# Editing a minibinder against cytokinin riboside 5'-monophosphate phosphoribohydrolase

The target is cytokinin riboside 5'-monophosphate phosphoribohydrolase from Erysipelotrichaceae.

Target sequence: MRQIGVAVYGGASNDVASSYLQAARKIGSGLAERGWRLVNGAGDTGMMGAATCGAHELGGDTVGIAPFFFRQPGVLYDNGNDTIYTRTMRERKAFMESLSNAFITTPGGIGTLEEFYEILTLKQLGQLDAPLVLLNLNGYYDLLLKAMDKMTEEGFIHESTLDLFQVCNTVEEIFAYLDKELASLTRS

Starting binder sequence: SKYTREEYIKYVKSQAKALRKVMSKGPSDEAKAEIKSLAEAALEVAKQLGMTKQIKQLKEVIAQ

In silico complex, binder last:
Amino acid sequence: MRQIGVAVYGGASNDVASSYLQAARKIGSGLAERGWRLVNGAGDTGMMGAATCGAHELGGDTVGIAPFFFRQPGVLYDNGNDTIYTRTMRERKAFMESLSNAFITTPGGIGTLEEFYEILTLKQLGQLDAPLVLLNLNGYYDLLLKAMDKMTEEGFIHESTLDLFQVCNTVEEIFAYLDKELASLTRS
Amino acid sequence: SKYTREEYIKYVKSQAKALRKVMSKGPSDEAKAEIKSLAEAALEVAKQLGMTKQIKQLKEVIAQ
């Protein structure tokens, strides 16, 4: 039976308000409660690490995807997460996508936004058909959403692009949405 | 080589464990092809290191 995978993108820093890390932990536990595999970028800190911890607290399945060519302490992760090493960063992105039936973008920086917009672009091009969530916790993405509204106002993106992702303000909203969107994959 | 022997051993062990786990969960055809490609890369390293257990595990992944 094919297991549902959910990719979680987010910032790598622990130096953020605890409410962000607590939300990531709740995402991890919510995936574990559903038997859905957490797919992330293999970090043991920040949003990715917190989500992994949340999943493991309930015995959930996790997989981290990281490039092999990091040569620093902690690059080969020992955090109990099963890690698959890829040969390039592009391969890492493609493999995470191939393992995932839904994508959750949590608060993060430039790399997190790059991942969000890559998935959004693939959906716009018809190359991916999966739920894409943007977690706007604490209004973190309010200004980004206004910038995207400006893009549609100025004609640089079609208004229908904004229908390709779901903005959620809480973890509970994420799972209310994903439970519906993935219902056809969970039927026996 | 860019990495120590110990780092390559850890890499091979991680690949054998994680790729087997993901393959057992019914991956898509696209994911399966990538899993096999990554297993082949780890198998070459496992052979050079004489890691008999992981050689067997990685060959099982590739054969699926």

All structures and binding outcomes here are computed predictions, not laboratory measurements.

## Round 1

For binding to the target, is editing binder Gln15 to Asn and Ala18 to Asn an upgrade or a downgrade?

Prediction: An upgrade. In the binder's first helix, the shorter Asn15 still lies against target Ile84 and Tyr85 and hydrogen bonds to the Tyr85 backbone. Where Ala18 simply touched target Asp82 and Ile84, Asn18 adds hydrogen bonds to the backbone of Asn81 and Thr83. Either edit could explain the gain, and both enter the parent sequence, the best design so far.

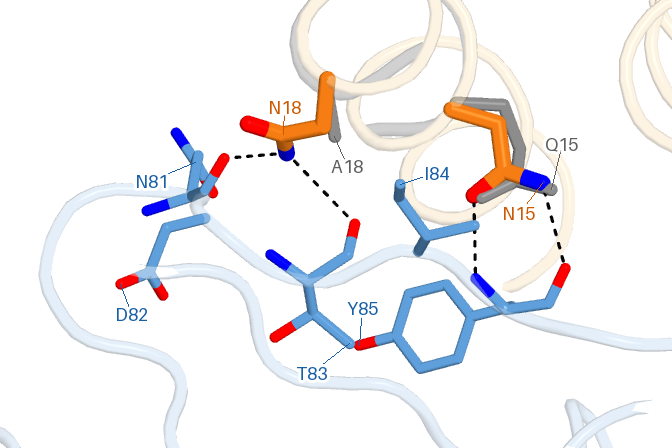
Ala18 to Asn and Gln15 to Asn beside target Asn81 through Tyr85, with old side chains gray, new ones orange and target residues blue. Each close-up shows one of several predicted models, with close polar atoms joined by dashes; the text counts only contacts that most of the models share.

## Round 2

Does changing binder Asn18 to Glu and Ile35 to Val compromise recognition of the target?

Prediction: Yes, recognition is severely compromised. Glu18 loses the backbone hydrogen bonds and brings a negative charge close to target Asp82, so repulsion is a likely cause. Val35, in the second helix, keeps the contact with target Phe95, though its smaller size may also matter. The parent sequence stands.

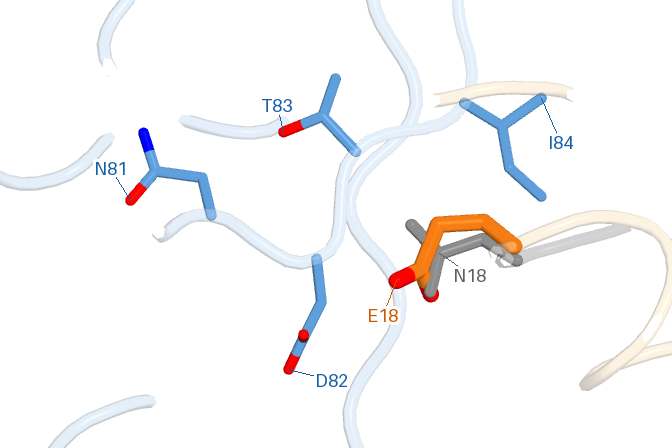
Asn18 to Glu near target Asn81, Asp82, Thr83 and Ile84.

## Round 3

How do the binder edits Thr4 to Ser and Asn18 to Gly look for binding?

Prediction: Promising; binding improves. Gly18 gives up its predecessor's hydrogen bonds and only grazes target Ile84, while loop position 4 has no lasting contact before or after. Elsewhere, binder Tyr3 and Glu7 gain hydrogen bonds to the backbone of target Arg71 and Gly74, respectively, so the binder may settle differently. Both edits are carried forward.

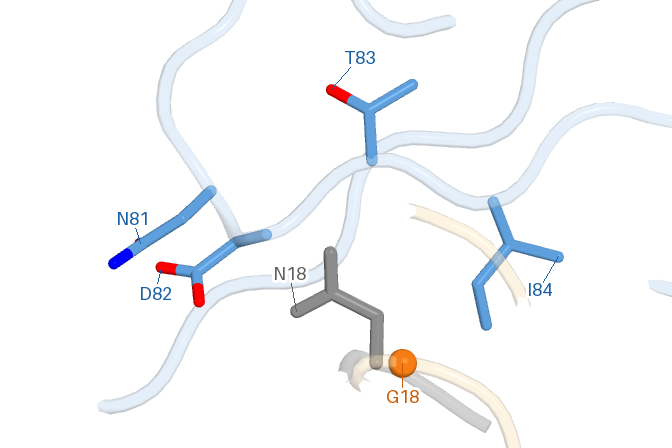
Asn18 to Gly opposite target Asn81 through Ile84.

## Round 4

How would you describe the impact on binding of editing binder Ser14 to Leu and Ala31 to Gln?

Prediction: Strongly negative, most likely. Leu14 rests on target Tyr85 as serine did, and Gln31 adds a hydrogen bond to the backbone of target Ser98. However, binder Glu30 leaves Ser98, and binder Lys25 loses its backbone bond to target Gln3. The larger side chains may wedge the surfaces apart. Neither is kept.

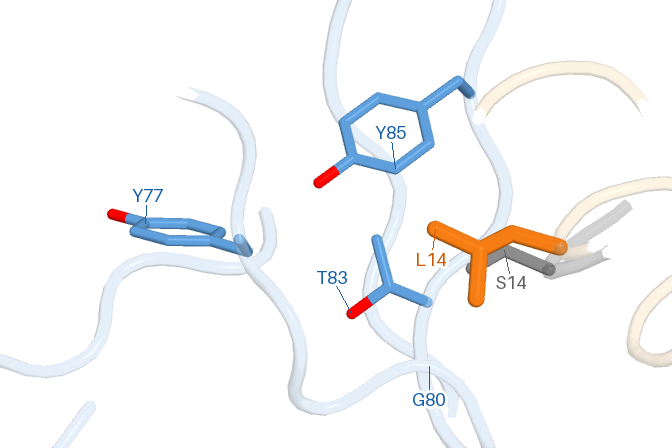
Ser14 to Leu with target Tyr77, Gly80, Thr83 and Tyr85.

## Round 5

Is the binder variant with Tyr3 to Trp and Glu30 to Asp an upgrade or a downgrade?

Prediction: A downgrade. In the binder's opening loop, Trp3 still covers target Phe68 and Phe69 but loses Pro73 and the hydrogen bonds to the Phe69 and Arg71 backbone, perhaps for want of tyrosine's hydroxyl. The shorter Asp30 hardly reaches target Ser98, which Glu30 lay against. Either loss could matter, and the parent sequence is unchanged.

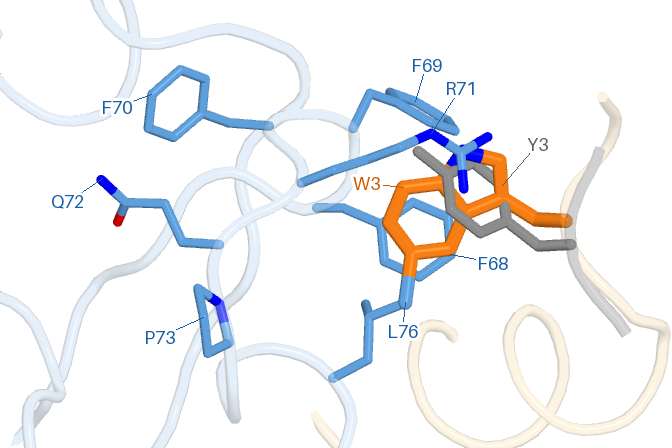
Tyr3 to Trp beside target Phe68 through Pro73 and Leu76.

## Round 6

Do the binder edits Lys2 to Val and Lys25 to Glu compromise recognition?

Prediction: Yes, recognition suffers. Val2 loses lysine's contact with target Pro73, and neighboring binder Tyr3 loses its hydrogen bonds to the target backbone. At the end of the first helix, Glu25 holds on to target Gln3 and gains a salt bridge with Arg37, but repulsion from target Asp61 may offset this. Both edits are dropped.

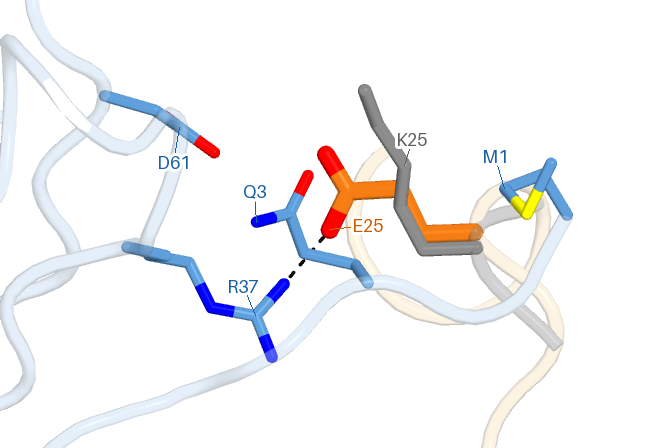
Lys25 to Glu among target Met1, Gln3, Arg37 and Asp61.

## Round 7

How does changing binder Tyr3 to Ile and Lys21 to Ile look for binding?

Prediction: Poor; binding deteriorates. Ile3 retains nonpolar contact with target Phe68 and Phe69 but loses Arg71, Pro73 and the backbone hydrogen bonds. Ile21 cannot replace lysine's salt bridges to target Asp61 and Asp82. Both edits remove polar interactions, so the cost may be shared. Neither is retained.

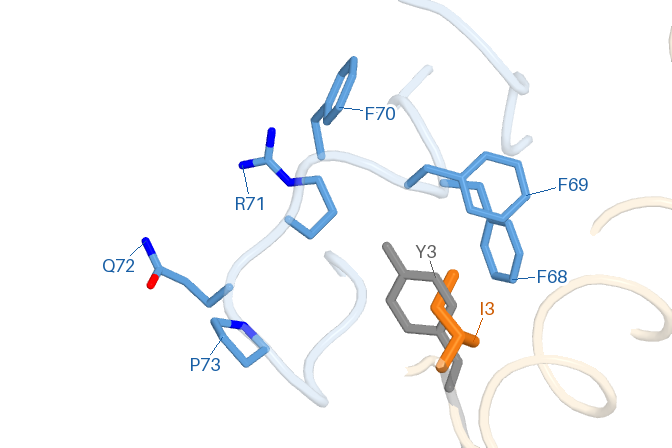
Tyr3 to Ile alongside target Phe68 through Pro73.

## Round 8

What impact on binding would you expect from editing binder Lys10 to Tyr and Glu34 to His?

Prediction: Positive, most likely. Tyr10 trades a hydrogen bond to the backbone of target Tyr77 for one to that of Asp78, and lies against Asp78 and Tyr85. His34 keeps target Phe95 and adds Ala94. Removing an acid from the neighborhood of target Glu91 may also help. Both edits join the parent sequence.

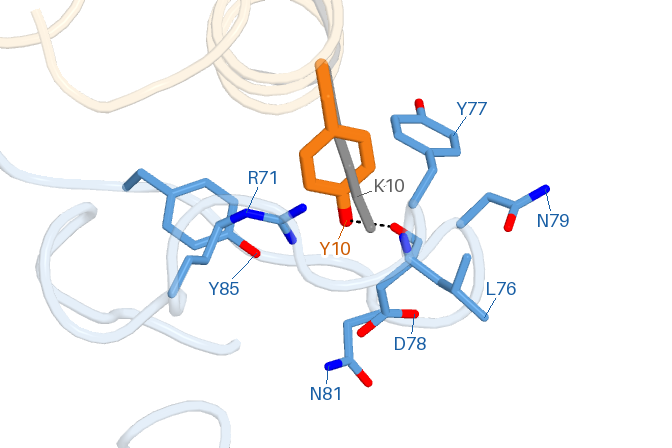
Lys10 to Tyr near target Tyr77, Asp78 and Tyr85.

## Round 9

For binding, is changing binder Asn15 to Gln and His34 to Glu an upgrade or a downgrade?

Prediction: A large downgrade. Both edits restore starting residues. Gln15 makes the same contacts as asparagine, whereas Glu34 loses target Ala94 and sits close to the negative Glu91. Repulsion is the more visible explanation, although the extra length at binder position 15 cannot be excluded. Asn15 and His34 stay.

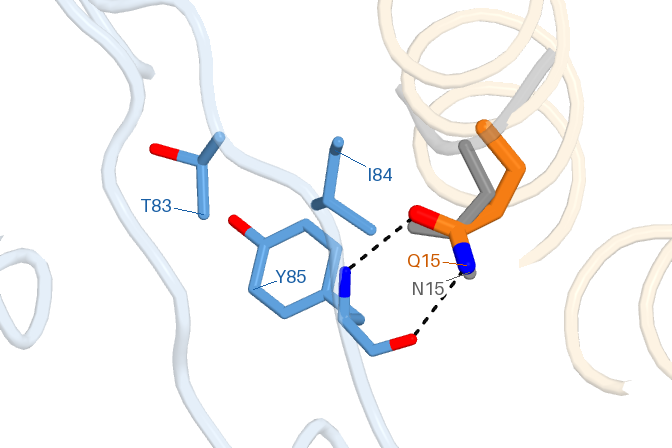
Asn15 to Gln against target Thr83, Ile84 and Tyr85.

## Round 10

Does editing binder Val22 to Phe and Ser24 to Asn compromise recognition of the target?

Prediction: Yes, badly. Phe22 extends beyond valine's partner, target Ile84, to Arg37 and Val63, while position 24 remains out of contact. Meanwhile, binder Tyr10, Leu19 and Lys25 lose packing against target Asp78, Phe95 and Gln3, respectively. The ring may be too bulky for the first helix to sit closely. The edits are discarded.

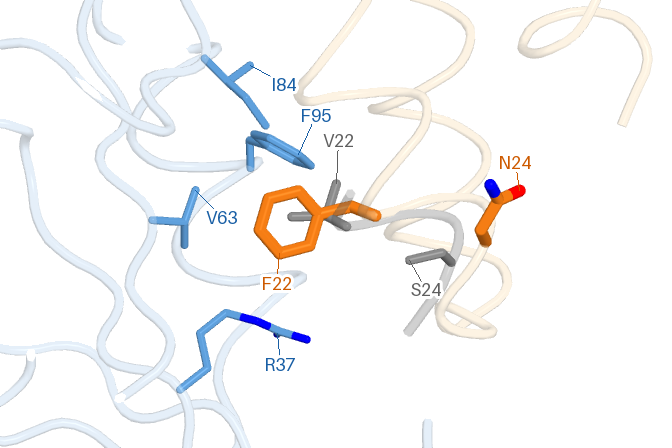
Val22 to Phe and Ser24 to Asn, with target Arg37, Val63, Ile84 and Phe95.

## Round 11

How do the binder edits Tyr3 to Arg and Asn15 to Pro look for binding?

Prediction: Very poor; binding deteriorates sharply. Arg3 preserves tyrosine's contacts and adds a hydrogen bond to the backbone of target Phe69. Pro15 loses the bond to target Tyr85 and only brushes that strand. Proline also tends to disrupt helices, making it the likelier cause. The parent sequence stands.

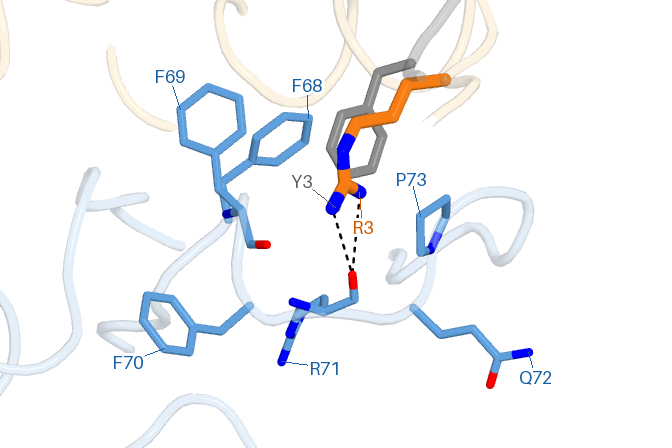
Tyr3 to Arg next to target Phe68 through Pro73.

## Round 12

How would you describe the impact on binding of changing binder Glu7 to Asp and Ala41 to Gln?

Prediction: Negligible, most likely. Asp7 maintains the hydrogen bond to the backbone of target Gly74. In the second helix, Gln41 keeps alanine's contact with target Arg87 and adds hydrogen bonds to Arg87 and Glu91. Such bonds may do little more than replace bonds to water. The edits are not carried forward.

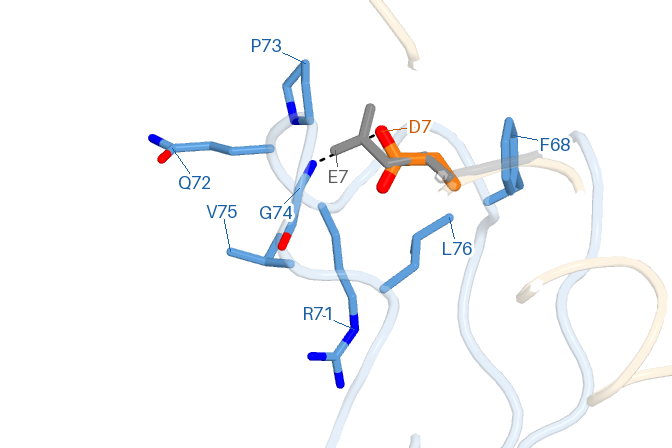
Glu7 to Asp by target Phe68 and Arg71 through Leu76.

## Round 13

Is the binder variant with Gln48 to Lys and Gln64 to Asn an upgrade or a downgrade?

Prediction: Neither; a sideways move. Position 48 is in the second helix and position 64 ends the chain. Neither engages the target steadily before or after, which probably explains the indifference. The parent sequence stays as it is.

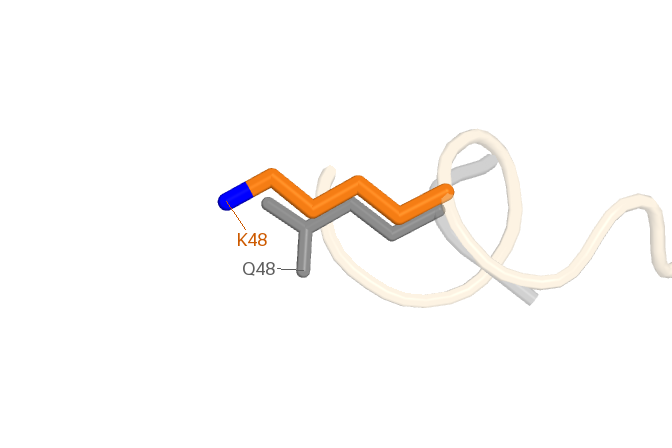
Gln48 to Lys, with no target residue near enough to draw.

## Round 14

Do the binder edits Tyr8 to Phe and Asn15 to His compromise recognition?

Prediction: Yes, recognition is greatly compromised. Phe8 still meets target Phe68, and His15 keeps asparagine's contacts with target Ile84 and Tyr85, hydrogen bond included. These local contacts do not explain the drop. Binder Val22 and Ala41 do lose target Ile84 and Arg87, respectively, hinting at a shifted fit. Neither edit is kept.

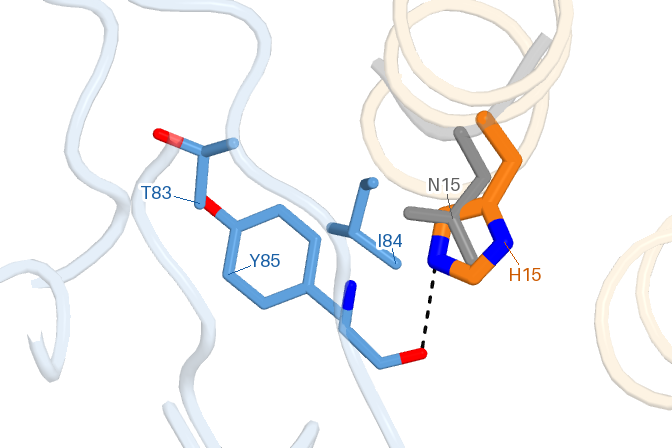
Asn15 to His beside target Thr83, Ile84 and Tyr85.

## Round 15

How does editing binder Glu6 to Trp and Asn15 to Val look for binding?

Prediction: Poor; binding weakens. Trp6 only skims target Leu76, from a position that had no steady contact. Val15 stays against target Tyr85 but loses Ile84 and, lacking an amide, the backbone hydrogen bond. That loss is a plausible cause. The parent sequence is unchanged.

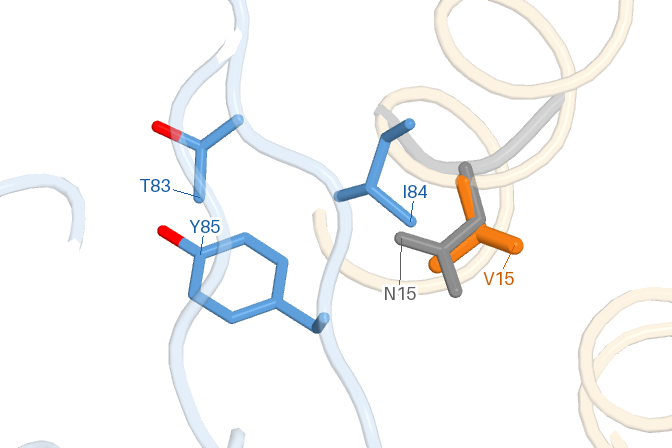
Asn15 to Val facing target Thr83, Ile84 and Tyr85.

## Round 16

What impact on binding would you expect from changing binder Glu7 to Tyr and Lys17 to Pro?

Prediction: Negative, most likely. Tyr7 exchanges the hydrogen bond to target Gly74 for backbone bonds to Phe68 and Arg71, while binder Tyr3 loses its own bond to Arg71. Lys17 had only a faint contact with target Asp82 to lose, but proline may distort the first helix. Both edits are dropped.

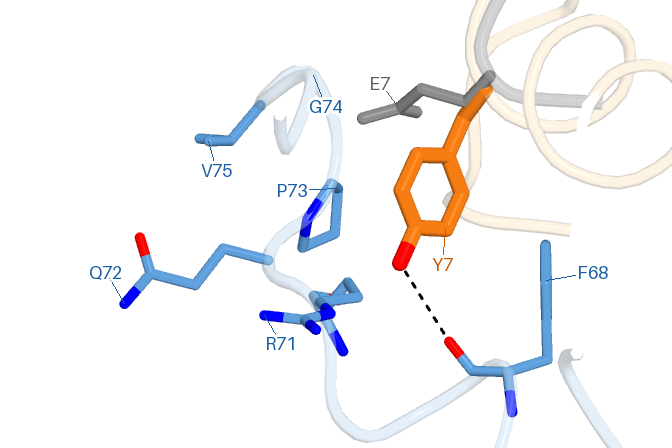
Glu7 to Tyr near target Phe68 and Arg71 through Val75.

## Round 17

For binding, is editing binder Glu6 to Gln and Tyr10 to Gln an upgrade or a downgrade?

Prediction: Neither; binding is about the same. Position 6 remains out of contact. Gln10 loses tyrosine's interactions with target Asp78 and scarcely reaches Tyr85. Their apparent dispensability suggests, without proving, that binder His34 mattered more in round 8. The parent sequence keeps Glu6 and Tyr10.

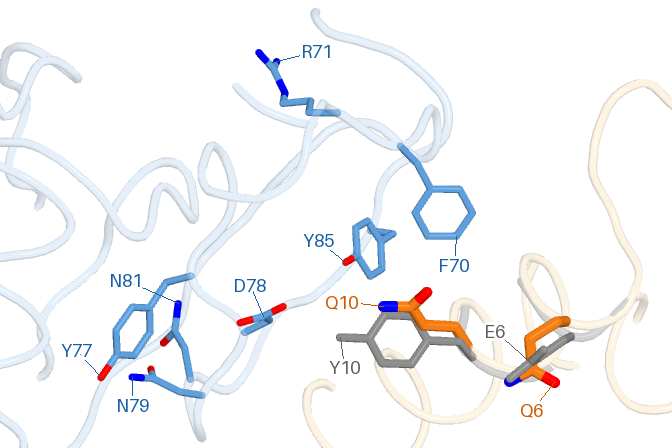
Tyr10 to Gln and Glu6 to Gln, with target Arg71, Tyr77, Asp78 and Tyr85.

## Round 18

Does changing binder Glu6 to Leu and Ala31 to Lys compromise recognition of the target?

Prediction: Yes, severely. Leu6 gains contact with target Leu76, and Lys31 reaches past target Ser98 to Leu99 as well. Yet binder Ser14 loses its hydrogen bond to target Thr83, and binder Glu30 leaves Ser98, as in round 4. The repetition suggests that position 31 has little room for a long side chain. Neither edit is retained.

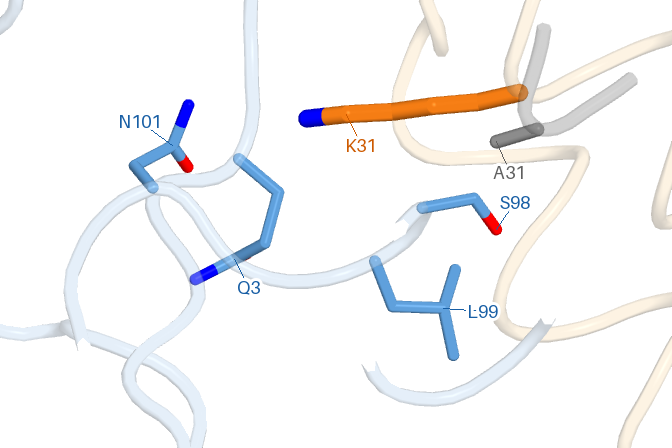
Ala31 to Lys among target Gln3, Ser98, Leu99 and Asn101.

## What the target wants from a binder

The best design is the parent sequence from round 8, with a confidently modelled interface and far better predicted binding than the start. It carries Thr4 to Ser, Lys10 to Tyr, Gln15 to Asn, Ala18 to Gly and Glu34 to His.

Final binder sequence: SKYSREEYIYYVKSNAKGLRKVMSKGPSDEAKAHIKSLAEAALEVAKQLGMTKQIKQLKEVIAQ

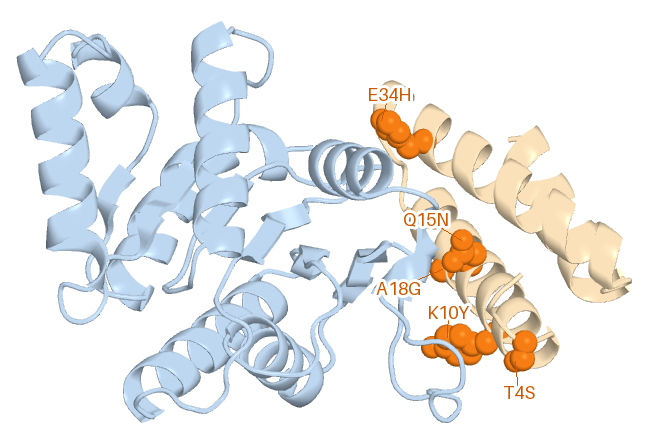
The final complex, with the target pale blue, the binder pale orange and side chains that differ from the start as orange spheres.

Because the edits come in pairs, preferences at single positions are inferences. The predictions favor a first helix lying close along the target strand from Thr83 to Tyr85. That means a short amide at binder position 15, where every variant replacing Asn fares worse, and compact neighbors such as Ser14, Gly18 and Val22. Binder Lys21 supplies a positive charge for target Asp61 and Asp82.

Around target Phe68, the favored design places the aromatic Tyr3, Tyr8 and Tyr11, with Tyr3 also hydrogen bonding to the target backbone. Against target Phe95 it sets the nonpolar Leu19, Ile35 and Leu38 together with His34, and it keeps the small Ala31 beside target Ser98. Binder positions 10, 41, 48 and 64 appear tolerant of the replacements tried.

The predictions disfavor acids at binder positions 18, 25 and 34, which face target acids, as well as bulk at 14, 22 and 31 and proline within the first helix. They favor preserving the fit of the whole interface over adding contacts at one residue.